# Interface changes in a minibinder designed against ArsD

Target sequence: MISVEIFETVTCCSGGLDKELLRVSSAINNLKQEGIAITRHNLSKDPQAFIDNKIINEYIQANGIEDLPITIVNDKIVKLDQYPTLSDFSEWFEITIDASSEESSGEGCSCGCK

Starting binder sequence: NFFLRMPMIEKSREVLRAILKQQKFEVSDKDFEYLLRELRRAVIEQGIEDETRLRYGLWMVIHELKMAQN

In silico complex, binder last:
């Protein structure tokens, strides 16, 4: 099982709608419909998750948080200072993004401004 | 918890200086003392008992300051 965790510093709903955040949230929601769960940890809301993850904690102790967002796959840092792309998700989960699976049910972004 | 907070207060200056250097964020002496005061206030008010929580709180504050400048 592939474990993907995104560590980030965003406030999702207080007025900062970011195009990149919308793209990532949409992609994650689509993957969730495929039964793939990607975990997101926001430093503002859940610093304990950063502390509990030895990999991210040691990285940040050495480097600070300038490189957030950071993506960890199977306990290995694979993305710095950027969010994953659809290509990244396809590669990690060995899937093809398939429009035929659903053509529009994906507007249900759970993070939409909250 | 008092016994844990006194060492954190004494460490706070060292921690602040290290993090500012790490993030390459230069501040005036005045701004440094402001940040230090806020850090120590958080230690007392929030009952911060370990250095790791202290560092994460400080990283967020400095990050927000850098974003405001850029």
């Amino acid at each position: 099982m592939i474990s993907v965790e995104i560590f980030e510093t965003v406030t999702c709903c207080s007025g900062g709608l970011d195009k990149e955040l919308l793209r990532v949230s949409s992609a994650i929601n689509n993957l969730k419909q495929e039964g793939i769960a990607i975990t997101r940890h926001n430093l503002s809301k859940d610093p304990q998750a950063f502390i509990d993850n030895k990999i991210i904690n040691e990285y940040i102790q050495a480097n600070g948080i300038e490189d957030l967002p950071i993506t960890i796959v199977n306990d290995k840092i694979v993305k710095l200072d950027q969010y994953p792309t659809l290509s990244d998700f396809s590669e990690w989960f060995e899937i093809t993004i398939d429009a035929s699976s659903e053509e529009s049910s994906g507007e249900g972004c759970s993070c939409g401004c909250k | 918890n008092f016994f844990l907070r006194m060492p954190m207060i004494e460490k706070s200056r060292e921690v602040l200086r290290a993090i500012l250097k790490q993030q390459k964020f230069e501040v005036s002496d005045k701004d440094f003392e402001y940040l230090l005061r806020e850090l120590r206030r958080a230690v007392i008010e929030q009952g911060i008992e370990d250095e790791t929580r202290l560092r994460y709180g400080l990283w967020m504050v400095i990050h927000e300051l850098k974003m405001a400048q850029n």

The target was ArsD, an arsenite efflux transporter metallochaperone from an unclassified Clostridium, and the binder was a 70-residue minibinder. The target site comprised helical residues from P47 to N63, together with loop residues T9, L43, S44 and G64 to E66. The starting binder met it mainly through helix 3, with Q22 and Q23 contributing from helix 1.

All structures and shifts in binding were computed, not measured. Each mutant was made from, and compared with, the best design up to that point, called the baseline.

## 1. K24H/R53P/W59F/M60N

For K24H/R53P/W59F/M60N, the prediction was that binding deteriorated. Binder R53 had hydrogen-bonded to target Q48, W59 had covered target I60, Q61, G64 and I65, and M60 had rested on target T9, L43 and S44. Binder K24 had no consistent partner. The mutant could not be placed reliably on the target. Proline may have distorted helix 3, but no change was tested alone, and the starting design remained the baseline.

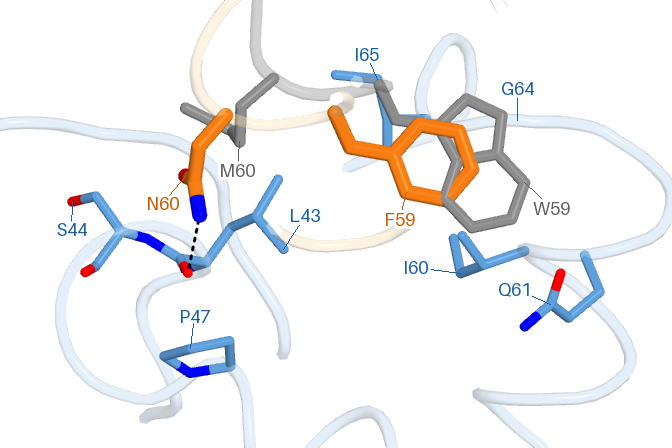
Binder changes W59F/M60N near target L43, S44, I60 and I65, with old side chains in gray, new ones in orange and target residues in blue. These views use one predicted model apiece and draw its polar contacts as dashes; only those that persist from model to model count as bonds in the text.

## 2. T52M/R53H/W59Y/M60H

Given T52M/R53H/W59Y/M60H, the mutant was expected to surpass the baseline in binding ArsD. All four changes lay in helix 3. The longer M52 kept threonine's contact with target I51 and also reached Q61, while binder H53 preserved arginine's contacts with target Q48 and I51. Binder Y59 covered less than tryptophan, retaining target I60 and I65, and binder H60 kept target L43 and S44 but lost T9.

Binder Y56 also gained a hydrogen bond to target Q61. The new contacts with this glutamine may have helped, although no single change could be credited. All four were carried forward.

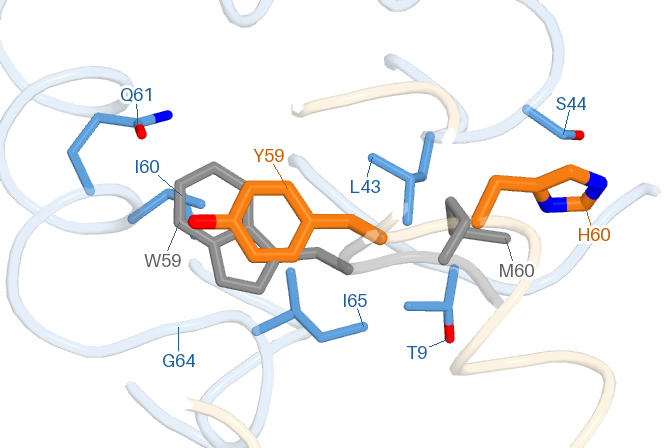
Binder changes W59Y/M60H near target T9, L43, S44, I60 and I65.

## 3. M67K

Following M67K, the binder was predicted to bind as strongly as before. Neither methionine nor lysine made a lasting target contact from this position late in helix 3, which probably explained why the added charge was tolerated. The change was not kept.

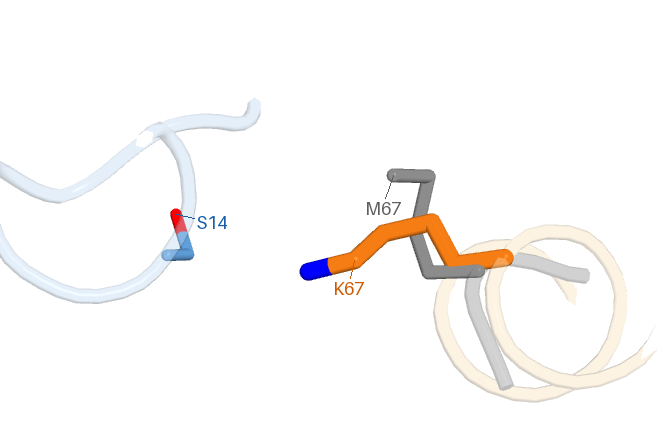
Binder change M67K, shown with target S14.

## 4. Q23K

The computed result for Q23K was weaker binding. In helix 1, binder Q23 had only grazed target N63 to E66. Lysine formed a hydrogen bond to the backbone of target N63, but the bond between binder Y56 and target Q61 disappeared. The peripheral gain may have come at the expense of a more useful central contact. The baseline stood.

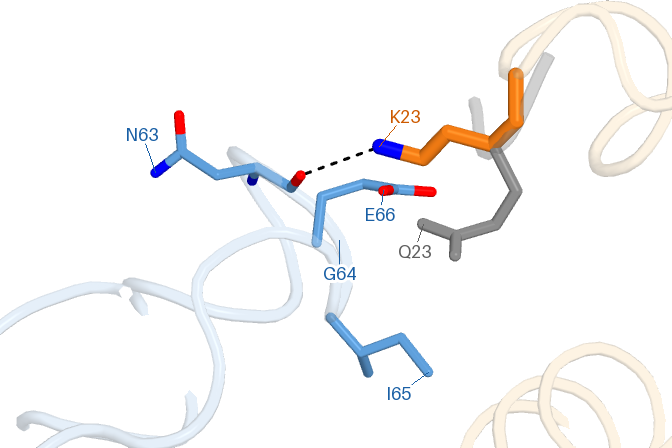
Binder change Q23K beside target N63, G64, I65 and E66.

## 5. P7L/R13E

With P7L/R13E, the mutant was expected to bind better than the baseline. Neither helix 1 position engaged the target consistently, before or after. Elsewhere, target Q61 exchanged its hydrogen bond with binder Y56 for one with binder Y59. The contacts did not explain the gain, though leucine generally suits a helix better than proline does. Both changes entered the baseline.

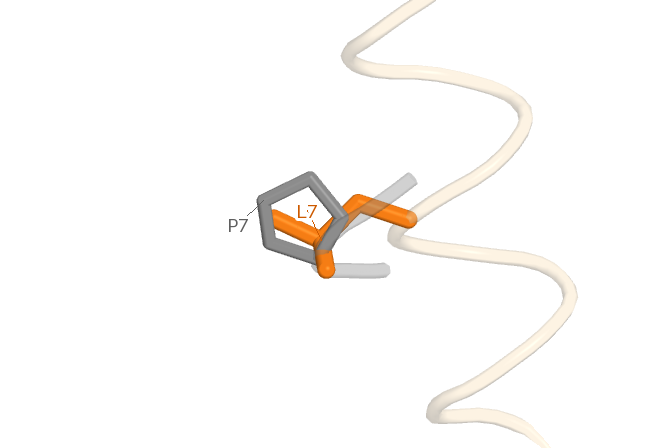
Binder change P7L, with no target residue near enough to be drawn.

## 6. Q23A/M52F/R55N/Y59R

After Q23A/M52F/R55N/Y59R, modelled binding was far weaker. Binder Q23 had made only glancing contact, but M52, R55 and Y59 had all engaged target Q61, the latter two through hydrogen bonds. The tyrosine ring had also lain against target I60 and I65.

No dependable bound arrangement emerged. Disturbing so many partners of target Q61, while putting a charge beside the isoleucines, was a plausible cause. None of the changes was kept.

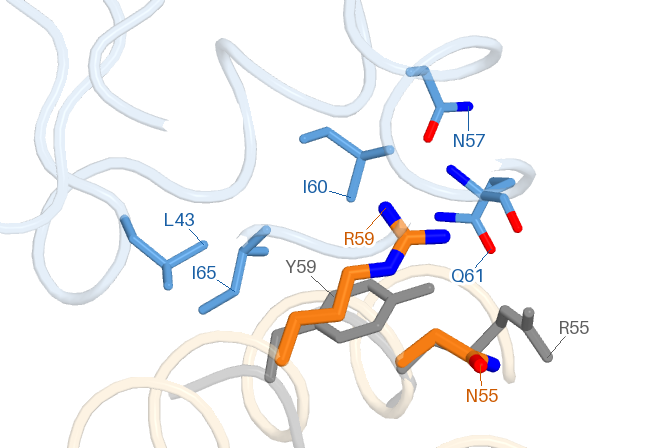
Binder changes Y59R/R55N near target I60, Q61 and I65, with the mutant laid onto the earlier design's pose.

## 7. Q23R/Y59L

For Q23R/Y59L, predicted binding declined. Binder R23 replaced a faint contact with packing against target N63 and a hydrogen bond to its backbone. Binder L59 still touched target I65, but lost tyrosine's packing against I60 and its hydrogen bond to Q61.

Leucine's lack of a ring and hydroxyl could account for the decline. So could the arginine, since lysine at binder position 23 had also fared poorly. The baseline was retained.

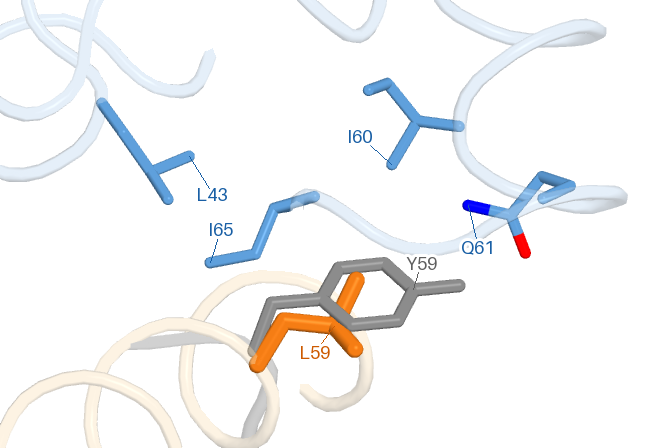
Binder change Y59L near target L43, I60, Q61 and I65.

## 8. Q22S/H53F/R55K/Y59L

Given Q22S/H53F/R55K/Y59L, the mutant was expected to fall far short of the baseline in binding. Every replaced binder residue had made a hydrogen bond: Q22 to the backbone of target Q61, H53 to target Q48, and R55 and Y59 to target Q61.

The mutant's placement was too uncertain to assign new contacts. Phenylalanine and leucine side chains cannot form such bonds, and serine and lysine are shorter than the residues they replaced, so the polar network was probably disrupted. The mutant was discarded.

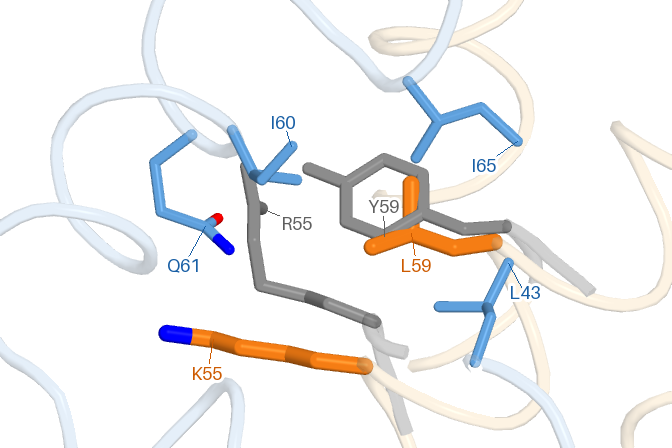
Binder changes Y59L/R55K near target I60, Q61 and I65, with the mutant superimposed on the earlier design's pose.

## 9. Q23A

Following Q23A, the binder was predicted to bind more weakly. Glutamine had brushed target G64 and I65, whereas alanine lightly touched target E66. Such marginal contacts offered no clear explanation for the loss. The baseline kept Q23.

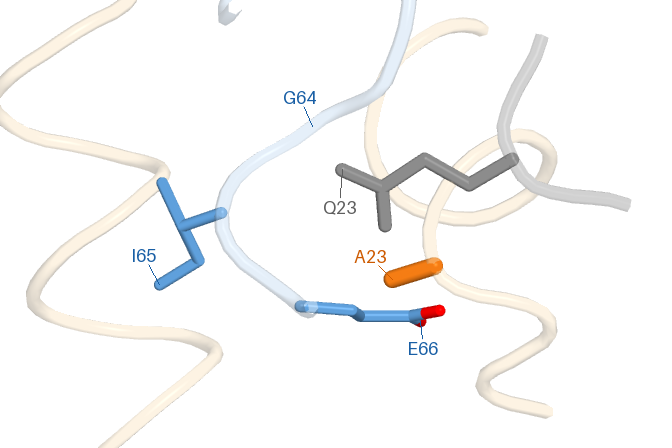
Binder change Q23A beside target G64, I65 and E66.

## 10. Q23D/M52T/H53R/Y59W

The modelled effect of Q23D/M52T/H53R/Y59W was poorer binding. Binder D23 only skimmed the target, and the other changes restored starting residues. Binder T52 and R53 both still met target I51, but the former lost the contact with Q61 and the latter the hydrogen bond to Q48.

Binder W59 spread over more of the target than tyrosine had, yet made no hydrogen bond to Q61, and binder H63 lost its packing against target I65. Broader aromatic coverage apparently did not offset the combined losses. The baseline was unchanged.

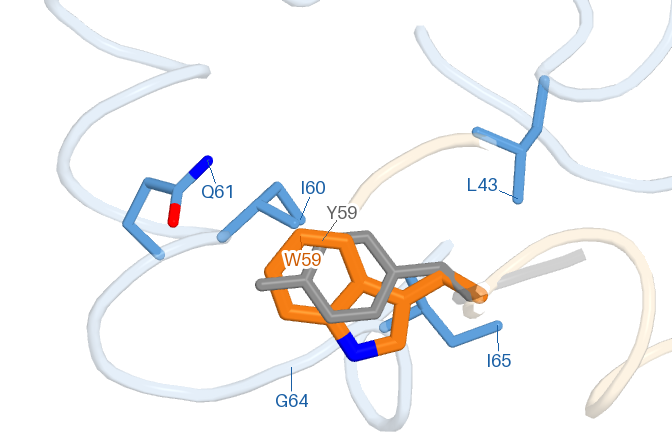
Binder change Y59W near target I60, Q61, G64 and I65.

## 11. L58A

With L58A, the mutant was expected to outperform the baseline in binding ArsD. Neither side chain at this helix 3 position held a target contact, but the interface shifted. Binder Q23 gained a hydrogen bond to the backbone of target I65, and binder Y56 regained its bond to target Q61. Binder Y59 switched its own bond from target Q61 to the backbone of I60.

The smaller side chain may have let the binder's helices settle into a geometry better suited to these bonds. L58A was carried forward.

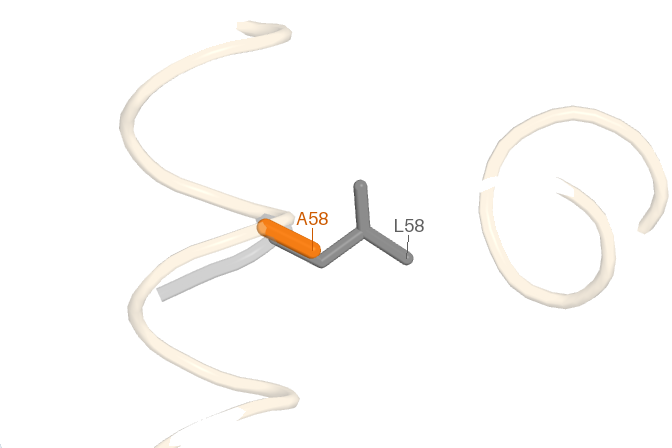
Binder change L58A, with no target residue close enough to appear.

## 12. Q23A/D50T

After Q23A/D50T, predicted binding was about as strong as before. Alanine removed the hydrogen bond from binder Q23 to the backbone of target I65, while binder loop position 50 had no regular target partner in either form.

That bond therefore seemed dispensable, even though Q23A alone had been unfavorable in mutant 9. Either the different baseline or compensation by D50T could have accounted for the contrast. Neither change was adopted.

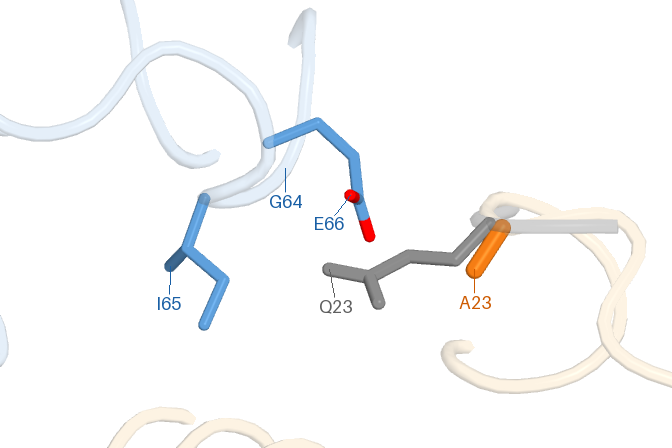
Binder change Q23A, shown with target G64, I65 and E66.

## 13. E26T/K30S

For E26T/K30S, computed binding held steady. Binder E26 lay in a loop and K30 in helix 2, and neither they nor their replacements contacted the target persistently. Exchanging this pair of charges for small polar groups appeared to matter little, and the baseline stood.

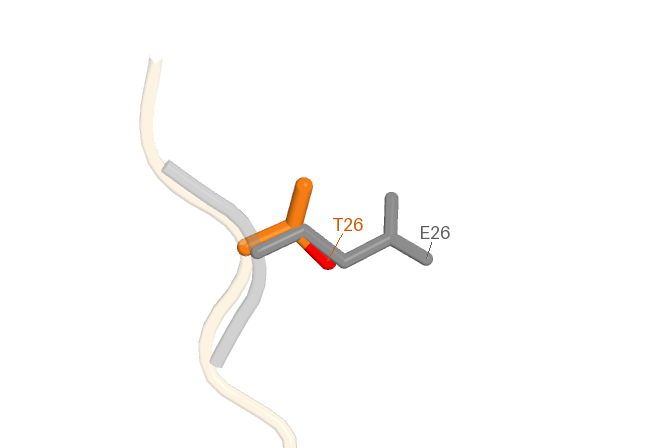
Binder change E26T, with no target residue within drawing range.

## 14. Y59F

Given Y59F, the mutant was expected to bind far less well than the baseline. Phenylalanine kept the ring contacts with target I60, G64 and I65 and added Q61, but could not hydrogen-bond to the I60 backbone. Binder Q23 also lost its bond to target I65, while target Q61 lost both the packing of binder M52 and the bond from binder Y56.

Because only a hydroxyl was removed, this mutant isolated its importance. The group probably helped hold helix 3 in a position that supported the surrounding contacts. Y59 was retained.

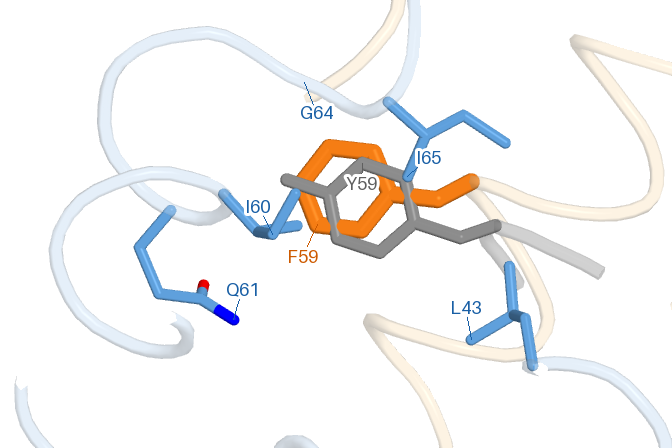
Binder change Y59F near target I60, Q61, G64 and I65.

## 15. Q23A/Y56F

Following Q23A/Y56F, the binder was predicted to bind far more weakly. Binder Y56 had nestled among target L43, P47, F50, I51, N57 and I60, hydrogen-bonding to N57 and Q61. Phenylalanine lost those bonds and the contacts with target L43 and P47. Binder A23 no longer engaged the target, and binder M52 and Y59 parted from target Q61 and G64, respectively.

Since Q23A had been tolerated alongside D50T on this baseline, the missing hydroxyl was the likelier cause. Neither change was kept.

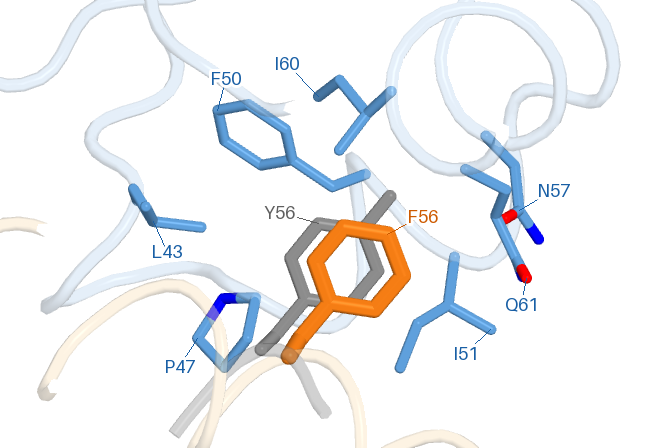
Binder change Y56F among target L43, P47, F50, I51, N57, I60 and Q61.

## 16. M52R/Y56F/E64L/K66V

The prediction for M52R/Y56F/E64L/K66V was a large loss of binding. These helix 3 changes put a charge where binder M52 had met target I51 and Q61, removed the hydroxyl of binder Y56, and replaced the lysine that had formed a salt bridge with target E66. Binder E64 had lacked a stable partner. No reliable complex was obtained, and the individual effects could not be separated. The baseline remained in place.

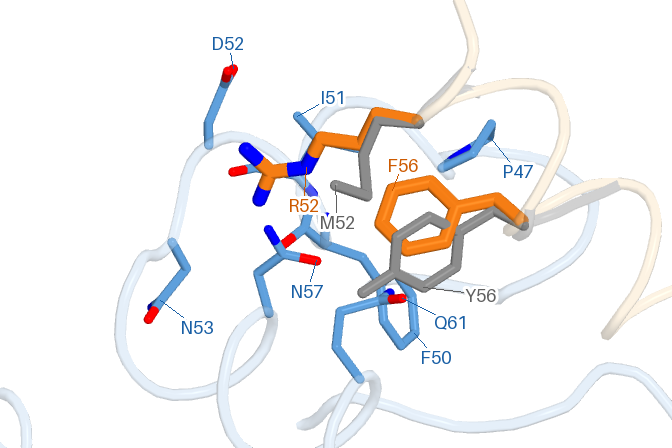
Binder changes Y56F/M52R near target F50, I51, N57 and Q61, with the mutant overlaid on the earlier design's pose.

## 17. Y56F/H60F

With Y56F/H60F, the mutant was expected to fall far below the baseline in binding. Binder F60 touched target L43 and S44, as histidine had. Binder F56 kept most of tyrosine's packing but lost target P47 and the hydrogen bonds to N57 and Q61. Binder Y59 gained packing and a hydrogen bond with target Q61, whereas binder M52 lost contact with it and binder Q23 lost its bond to target I65.

The pattern again implicated the hydroxyl of binder Y56, although Y56F was never tested alone. The mutant was not adopted.

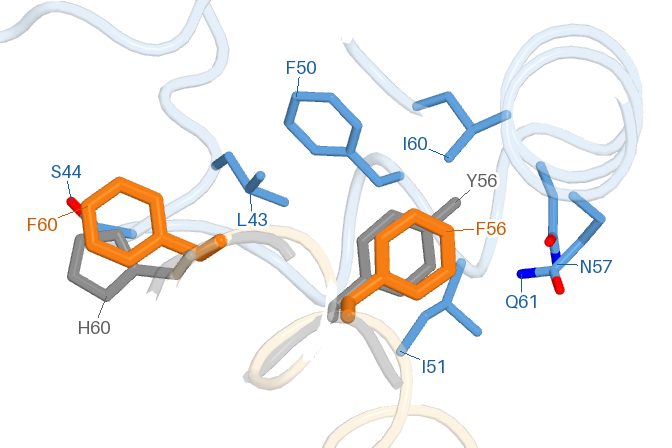
Binder changes Y56F/H60F near target L43, S44, F50, N57 and Q61.

## The final design and the preferences of the site

The best design was mutant 11, which differed from the start by P7L/R13E/T52M/R53H/L58A/W59Y/M60H. It was predicted to bind far better than the starting design, and its interface was modelled with confidence.

Final binder sequence: NFFLRMLMIEKSEEVLRAILKQQKFEVSDKDFEYLLRELRRAVIEQGIEDEMHLRYGAYHVIHELKMAQN

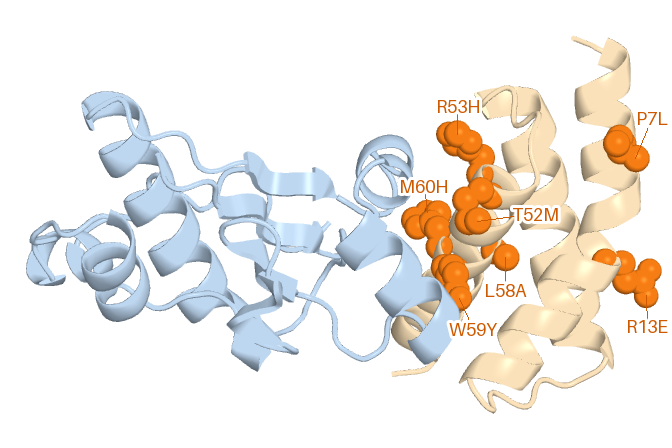
The whole final complex, with the target in pale blue, the binder in pale orange and the side chains that differ from the start as orange spheres.

The predictions favored a helix 3 face built around tyrosines at binder positions 56 and 59, each pairing a ring for nonpolar surface with a hydroxyl for nearby polar groups. Binder Y56 occupied the patch around target F50, I51 and I60 while bonding to N57 and Q61. Binder Y59 covered target I60, G64 and I65 while bonding to the I60 backbone.

Around this pair, the favored binder had a long, flexible nonpolar residue, M52, against target I51 and Q61. Polar binder side chains supplied hydrogen bonds, from H53 to target Q48, R55 to target Q61 and Q22 to that glutamine's backbone. Binder H60 lay against target L43 and S44, binder H63 lay against target T9 and I65, and binder K66 matched the negative charge of target E66. None of these supporting positions was varied alone, so their requirements were less certain.

The predictions argued against phenylalanine in place of either tyrosine, against a positive charge in place of binder Q23, and against removing several hydrogen-bonding side chains together. They also favored L58A and the P7L/R13E pair, suggesting that positions with no direct target contact were worth varying too.